Refining an antibody against a DUF721 domain-containing protein

The target is a DUF721 domain-containing protein: MPSPQHTGPRRLGDYIKFFLKKNGLDTTVKVLGVGRAWEEAVGDARLVAHTRPGTVRSGILKIVVDAPVVMQELNFRRRELAKKVAELAPTSGVRDLRFVIGSIG

The starting antibody Fv, numbered sequentially along each chain, is: VH: EVQLVQSGAEVKKPGESLKISCRGSGYNSDDYGIGWVRQMPGKGLEWMGIILMDSSRKRYSPSFQGQVTISADKSINTAYLQWSSLKASDTAMYYCARVGIDYSGTNQYFDYWGQGTLVTVSS VL: DIQMTQSPSSLSASVGDRVTITCRASQSISNELNWYQQKPGKTPKLLIYAASSLQSGVPSRFSGSGSGTDFTLTISSLQPEDFATYYCQQDYGDGIFSFGQGTKVEIK

All structures and outcomes here come from computational prediction, not measurement.

Round 1 puts leucine in place of heavy Asp31 and glutamine in place of light Tyr92. The aspartate rests on target Pro68 and the tyrosine on target Arg79, and their backbones hydrogen-bond to target Gln72 and Arg79, respectively. The predicted outcome is a loss of binding, so the starting design remains the running best. The variant has no reliable bound structure to show which replacement is responsible.

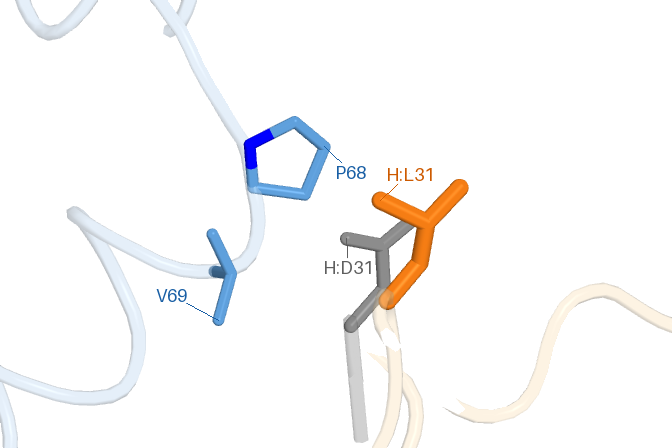
Leucine in place of heavy Asp31 near target Pro68 and Val69, with the old side chain gray, the new one orange and target residues blue. These views use one predicted model apiece and draw its polar contacts as dashes; the discussion ignores those that don't recur across predictions.

Round 2 tries phenylalanine in place of heavy Arg57 and tyrosine in place of heavy Ser104. The arginine forms a salt bridge with target Glu73 and lies against target Phe76, while the serine grazes target Val100. Relative to the running best, the pair is predicted to be detrimental to binding and is dropped. The new contacts are uncertain, but phenylalanine cannot form the salt bridge, which may contribute.

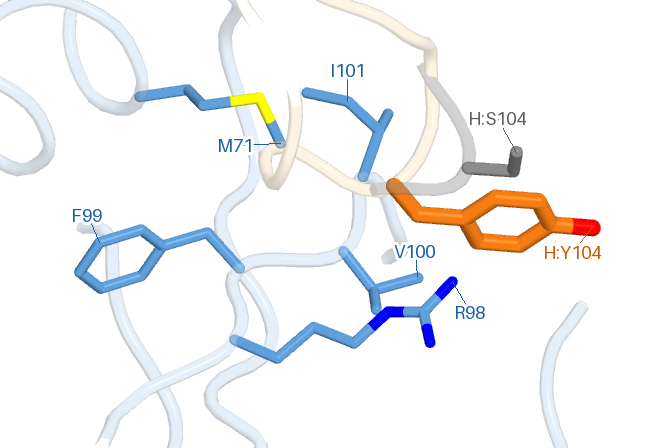
Tyrosine in place of heavy Ser104, overlaid on the earlier pose, near target Phe99, Val100 and Ile101.

Round 3 introduces tyrosine in place of heavy Leu52, which nestles among target Gln72, Glu73 and Phe76, and lysine in place of heavy Ser104, beside target Val100. One would expect this variant to bind more weakly than the running best, which stands. It cannot be placed confidently on the target, so crowding by the larger tyrosine is only one possibility.

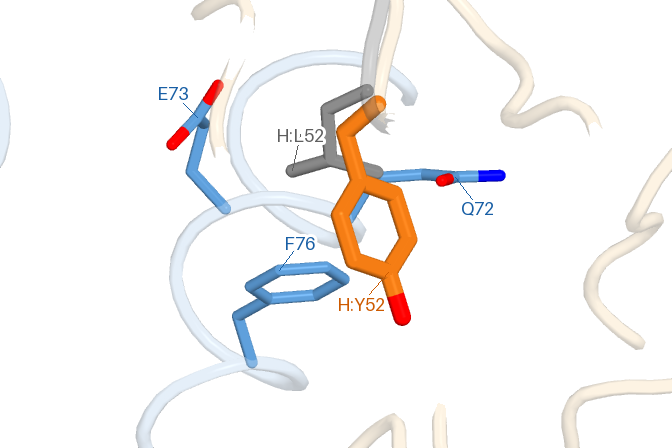
Tyrosine in place of heavy Leu52, overlaid on the earlier pose, near target Gln72, Glu73 and Phe76.

Round 4 puts histidine in place of heavy Arg59 and serine in place of heavy Thr106. The arginine leans on target Phe76 and hydrogen-bonds to its backbone. The threonine touches target Asn75, Arg98 and Phe99 and hydrogen-bonds to target Arg78. The variant's modelled engagement with the target fades, and the pair is set aside. No dependable structure emerges to separate the two effects.

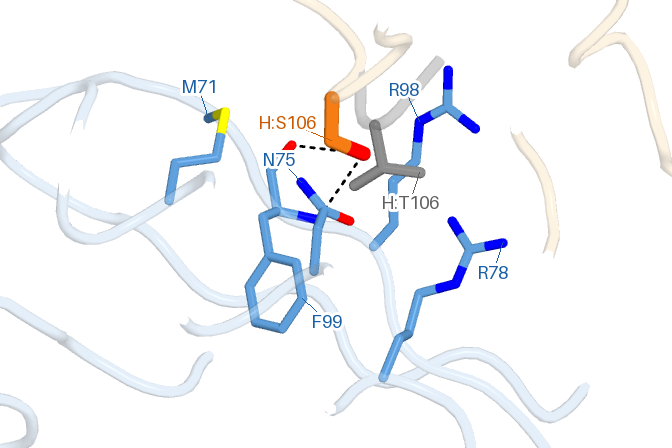
Serine in place of heavy Thr106, among target Asn75, Arg78, Arg98 and Phe99.

Round 5 tests serine in place of heavy Thr106 alone, starting from the same threonine contacts. The prediction is that this replacement greatly strengthens binding, and the variant becomes the running best. Serine keeps the contact with target Phe99, while target Arg98 gains a hydrogen bond from light Ser30 and a salt bridge from light Glu32. Heavy Asp54 no longer sits near the like charge of target Glu73, though heavy Val99 loses its backbone bond to target Gln72. Removing a methyl group may let the loops settle better around the target's strand. The result also points to heavy His59 as the liability in round 4.

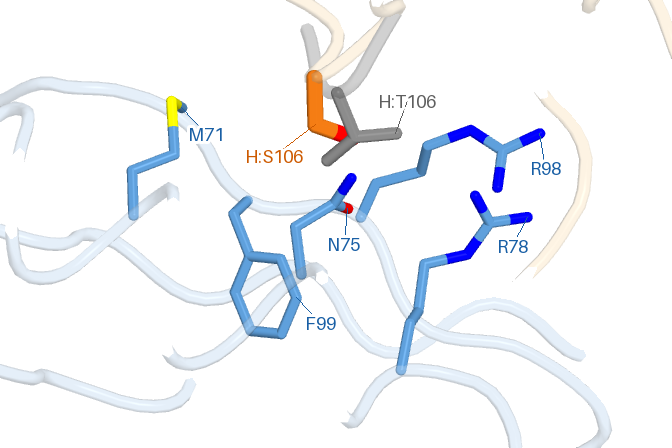
Serine in place of heavy Thr106, with target Met71, Asn75, Arg78, Arg98 and Phe99.

Round 6 brings leucine in place of heavy Gly33, whose backbone hydrogen-bonds to target Gln72, and glycine in place of heavy Ser55, which hydrogen-bonds to target Glu73. The computed outcome is a large loss of binding, and neither is kept. The pose is uncertain, but leucine may lack room, and glycine has no hydroxyl to offer the glutamate.

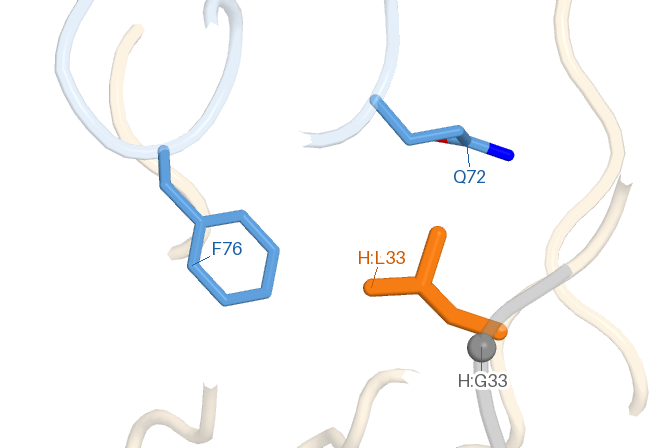
Leucine in place of heavy Gly33, near target Gln72 and Phe76.

Round 7 tries glutamate in place of heavy Gly33, again beside target Gln72, and lysine in place of light Asp94. The aspartate touches target Phe76, Arg77 and Arg79 and hydrogen-bonds to the backbone of target Arg78 and Arg79. The pair is predicted to be highly detrimental to binding, so the running best stays. No trustworthy pose results. Bulk at heavy 33 or a positive charge beside the target's arginines could each be responsible.

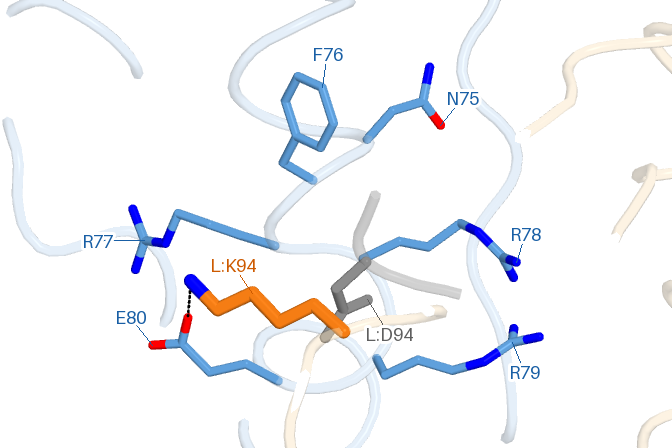
Lysine in place of light Asp94, alongside target Asn75 through Glu80.

Round 8 puts glutamate in place of heavy Ser104, which skims target Phe99 and Val100, and aspartate in place of light Glu32. Light Glu32 forms salt bridges with target Arg78 and Arg98 but lies near the negative target Asp96. One would expect this variant to bind more tightly, and both replacements join the running best. Light Asp32 keeps both bridges without the close approach to target Asp96, heavy Glu104 remains peripheral, and heavy Gln108 gains contact with target Asn75. The shorter acid plausibly relieves repulsion, although the two replacements are not tested separately.

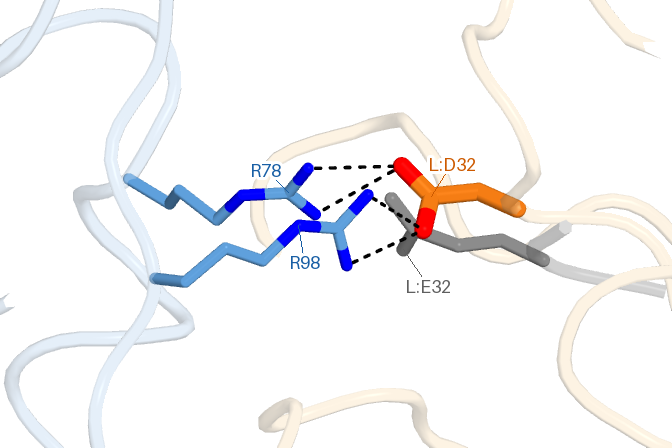
Aspartate in place of light Glu32, with target Arg78 and Arg98.

Round 9 introduces serine in place of both light Gly93 and light Asp94. The glycine brushes target Arg79, while the aspartate touches target Phe76, Arg77 and Arg79 and bonds to the target backbone from Arg78 to Glu80. Predicted engagement remains about steady, and the running best is unchanged. Light Ser93 makes little contact, but light Ser94 retains the backbone bonds to target Arg78 and Arg79, suggesting that hydrogen bonding matters more here than negative charge.

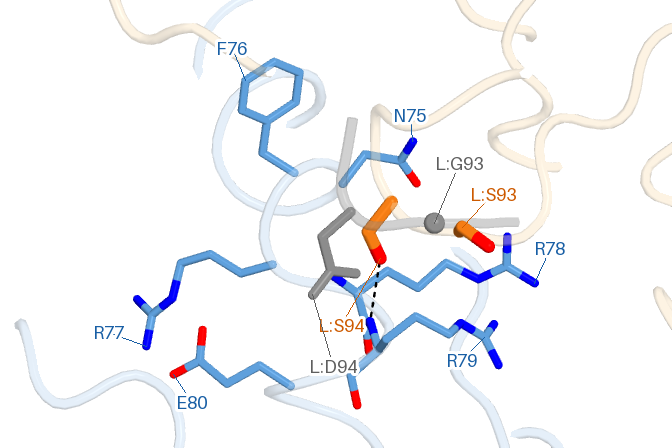
Serines in place of light Gly93 and Asp94, alongside target Asn75 through Glu80.

Round 10 tests valine in place of heavy Leu52, now against target Gln72 and Phe76, and aspartate in place of heavy Gly105, whose backbone bonds to target Arg98. As modelled, the pair weakens binding and is not carried forward. The aspartate preserves that bond, but valine reaches only target Phe76. Heavy Ser106 gains contacts, while heavy Ile101 and Gln108 lose their packing against target Gln72 and Asn75, respectively. Looser packing along this target helix may explain the loss.

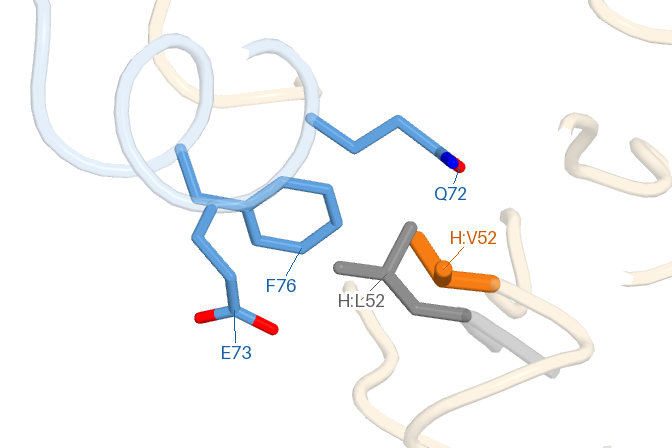
Valine in place of heavy Leu52, near target Gln72, Glu73 and Phe76.

Round 11 puts valine in place of heavy Tyr32, which grazes target Gln72, and glutamate in place of light Asp32, the partner of target Arg78 and Arg98. The predicted outcome is a large loss of binding, and both are discarded. The salt bridges survive, but heavy Asp30, Asn107 and Gln108 lose contacts with target Gln72, Arg98 and Asn75, respectively. Either replacement might be disturbing the neighboring loops.

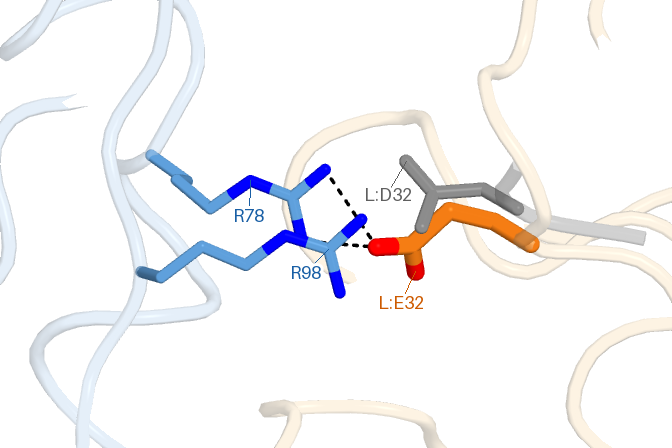
Glutamate in place of light Asp32, with target Arg78 and Arg98.

Round 12 tries glycine in place of heavy Ser106. In the running best, this serine lies against target Phe99, hydrogen-bonds to that residue's backbone and uses its own backbone to bond to target Asn75. The replacement is predicted to be detrimental to binding, so serine stays. Glycine keeps only the bond to target Asn75, and heavy Asp30 and Asn107 also lose hydrogen bonds. The serine's hydroxyl probably helps anchor the loop.

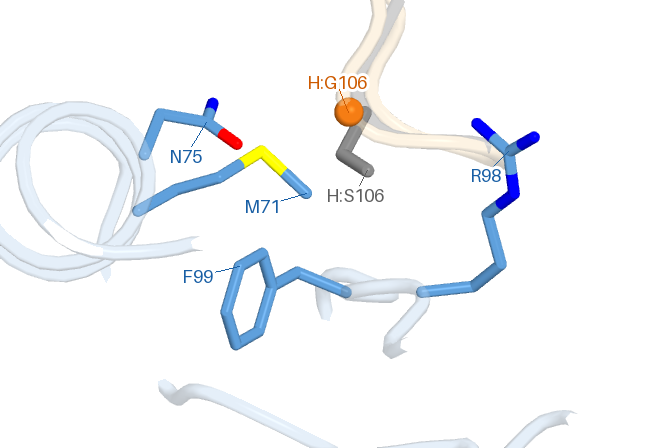
Glycine in place of heavy Ser106, near target Asn75, Arg98 and Phe99.

Round 13 brings asparagine in place of heavy Asp102, in faint contact with target Met71, and serine in place of heavy Gln108, which rests on target Asn75. One would expect this variant to bind more tightly, and it becomes the running best. The asparagine stays marginal, while the serine hydrogen-bonds to target Asn75 and heavy Ile101 packs against that same residue. Target Gln72 trades backbone bonds from heavy Asp30 and Gly33 for one from heavy Val99, and heavy Asn107 loses its bond to target Arg98. A closer fit around target Asn75 may help, as may removing the charge at heavy 102.

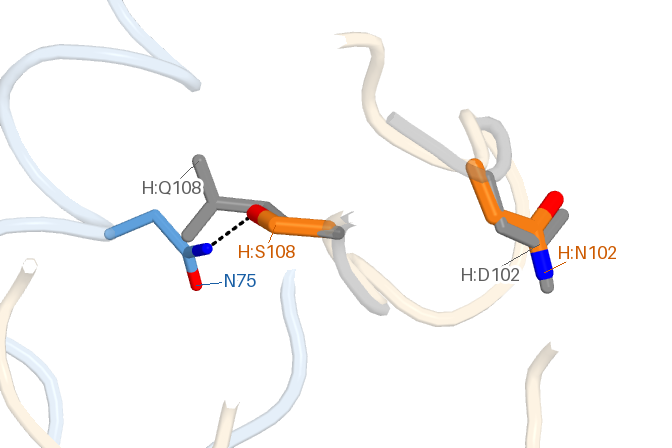
Serine in place of heavy Gln108 and asparagine in place of heavy Asp102, with target Asn75.

Round 14 puts threonine in place of heavy Ile101, which covers target Met71, Gln72 and Asn75, and glutamine in place of heavy Ser106, which bonds to target Asn75 and Phe99. Modelled engagement fades sharply, and the running best holds. With no reliable pose, one can only infer that threonine offers too little hydrophobic surface or that glutamine overfills a small space.

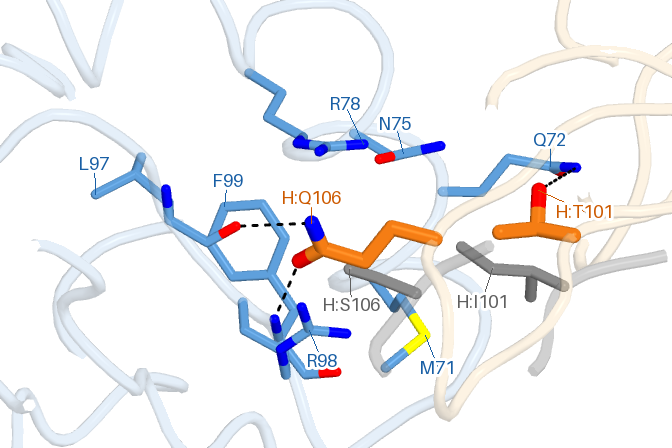
Glutamine in place of heavy Ser106 and threonine in place of heavy Ile101, near target Met71, Gln72, Asn75 and Phe99.

Round 15 tests threonine in place of heavy Gly33, now just brushing target Gln72, and leucine in place of heavy Tyr103. The tyrosine spans target Pro68 and Ile101 and pairs backbones with the latter. The prediction is that these replacements greatly weaken binding, and neither is kept. Threonine adds contacts with target Gln72 and Phe76. Leucine holds target Ile101 but misses target Pro68, and heavy Gly105 loses its bond to target Arg98. The aromatic ring's reach may matter, or threonine may strain the fit despite its added contacts.

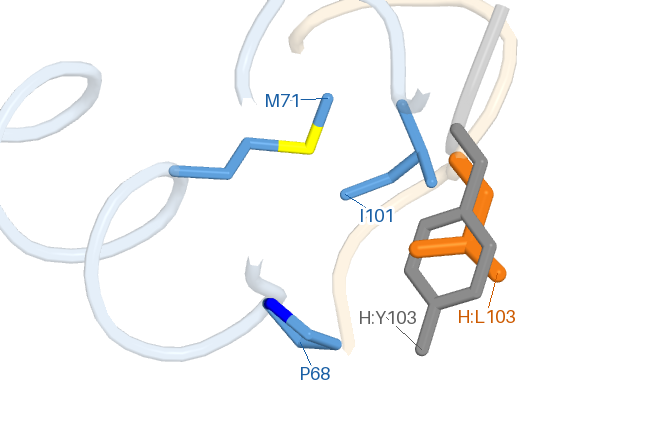
Leucine in place of heavy Tyr103, near target Pro68, Met71 and Ile101.

Round 16 introduces alanine in place of heavy Asp30, which skims target Val69, and serine in place of light Asp94, which contacts target Phe76 through Glu80. The computed outcome is no real change in binding, so the running best stays. Alanine remains at the fringe, and serine hydrogen-bonds to the backbone of target Asn75, Phe76, Arg78 and Arg79. Again, a small polar side chain seems able to stand in for light Asp94.

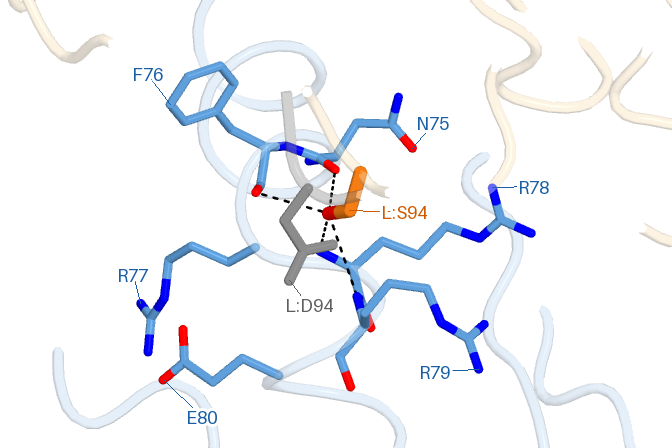
Serine in place of light Asp94, alongside target Asn75 through Glu80.

Round 17 tries phenylalanine in place of heavy Leu52, set among target Gln72, Glu73 and Phe76, and arginine in place of light Gly95, which grazes target Phe76. Relative to the running best, the pair is predicted to be highly detrimental to binding and is dropped. The bound arrangement is unresolved. Both replacements add bulk near target Phe76, and the target's arginines may also repel the new charge.

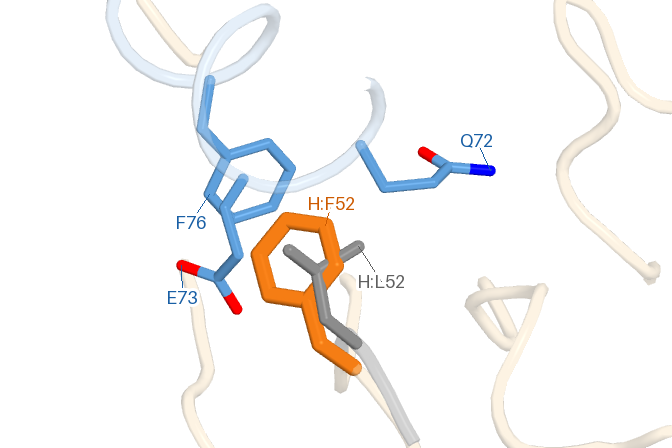
Phenylalanine in place of heavy Leu52, overlaid on the earlier pose, near target Gln72, Glu73 and Phe76.

Round 18 puts threonine in place of heavy Ser106, bonded to target Asn75 and Phe99, and glutamate in place of light Asp32, paired with target Arg78 and Arg98. Both are the starting residues. One would expect this variant to bind far more weakly, and the running best stands. Its contacts cannot be assigned with confidence, but the result fits the earlier signs that both sites favor the smaller residue of each pair.

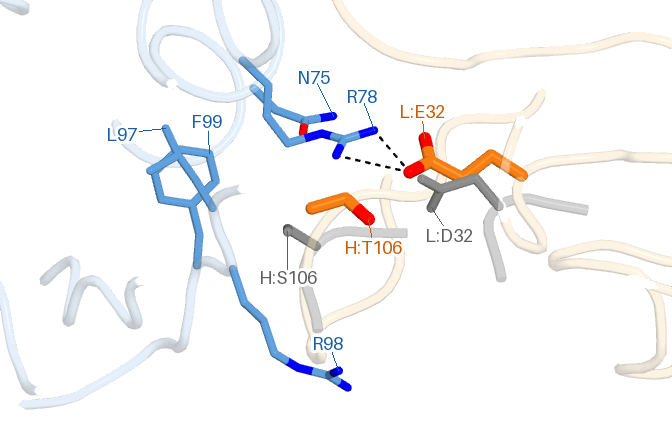
Threonine in place of heavy Ser106 and glutamate in place of light Asp32, near target Asn75, Arg78, Arg98 and Phe99.

The overall best is the round 13 design, predicted to bind far better than the start. It carries heavy Asn102, Glu104, Ser106 and Ser108 together with light Asp32.

Its sequence is: VH: EVQLVQSGAEVKKPGESLKISCRGSGYNSDDYGIGWVRQMPGKGLEWMGIILMDSSRKRYSPSFQGQVTISADKSINTAYLQWSSLKASDTAMYYCARVGINYEGSNSYFDYWGQGTLVTVSS VL: DIQMTQSPSSLSASVGDRVTITCRASQSISNDLNWYQQKPGKTPKLLIYAASSLQSGVPSRFSGSGSGTDFTLTISSLQPEDFATYYCQQDYGDGIFSFGQGTKVEIK

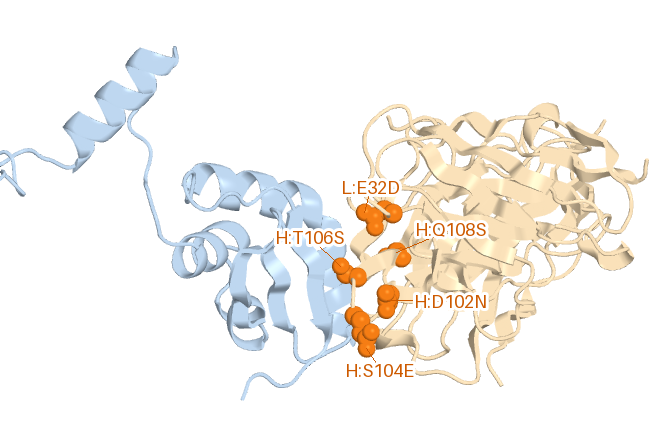
The whole final complex, with the target pale blue, the binder pale orange and side chains that differ from the start as orange spheres.

The predictions favor a binder that grips both the target's helical stretch from Pro68 to Glu80 and its strand from Arg98 to Ile101. The clearest preference is for serine at heavy 106, which links the two: threonine appears too bulky there, and glycine offers too little. Target Arg78 and Arg98 seem best served by a short acid at light 32 that stays clear of target Asp96, and target Asn75 by a small hydrogen-bonding residue at heavy 108. At light 94, aspartate or serine can bond to the target's backbone around Arg78 and Arg79.

The favored design also keeps hydrophobic heavy Ile50, Leu52 and Ile101 against the helical stretch and aromatic heavy Tyr103 across target Pro68 and Ile101. Heavy Ser55 and Arg57 give target Glu73 polar and positive partners, and heavy Arg59 holds target Phe76.

The predictions argue against adding a side chain at heavy 33, enlarging or shortening heavy Leu52, replacing heavy Arg57 or Arg59, and placing positive charge at light 94 or 95 beside the target's arginines. Apart from the preference at heavy 106, these lessons rest on paired replacements and modelled contacts, so they are less certain.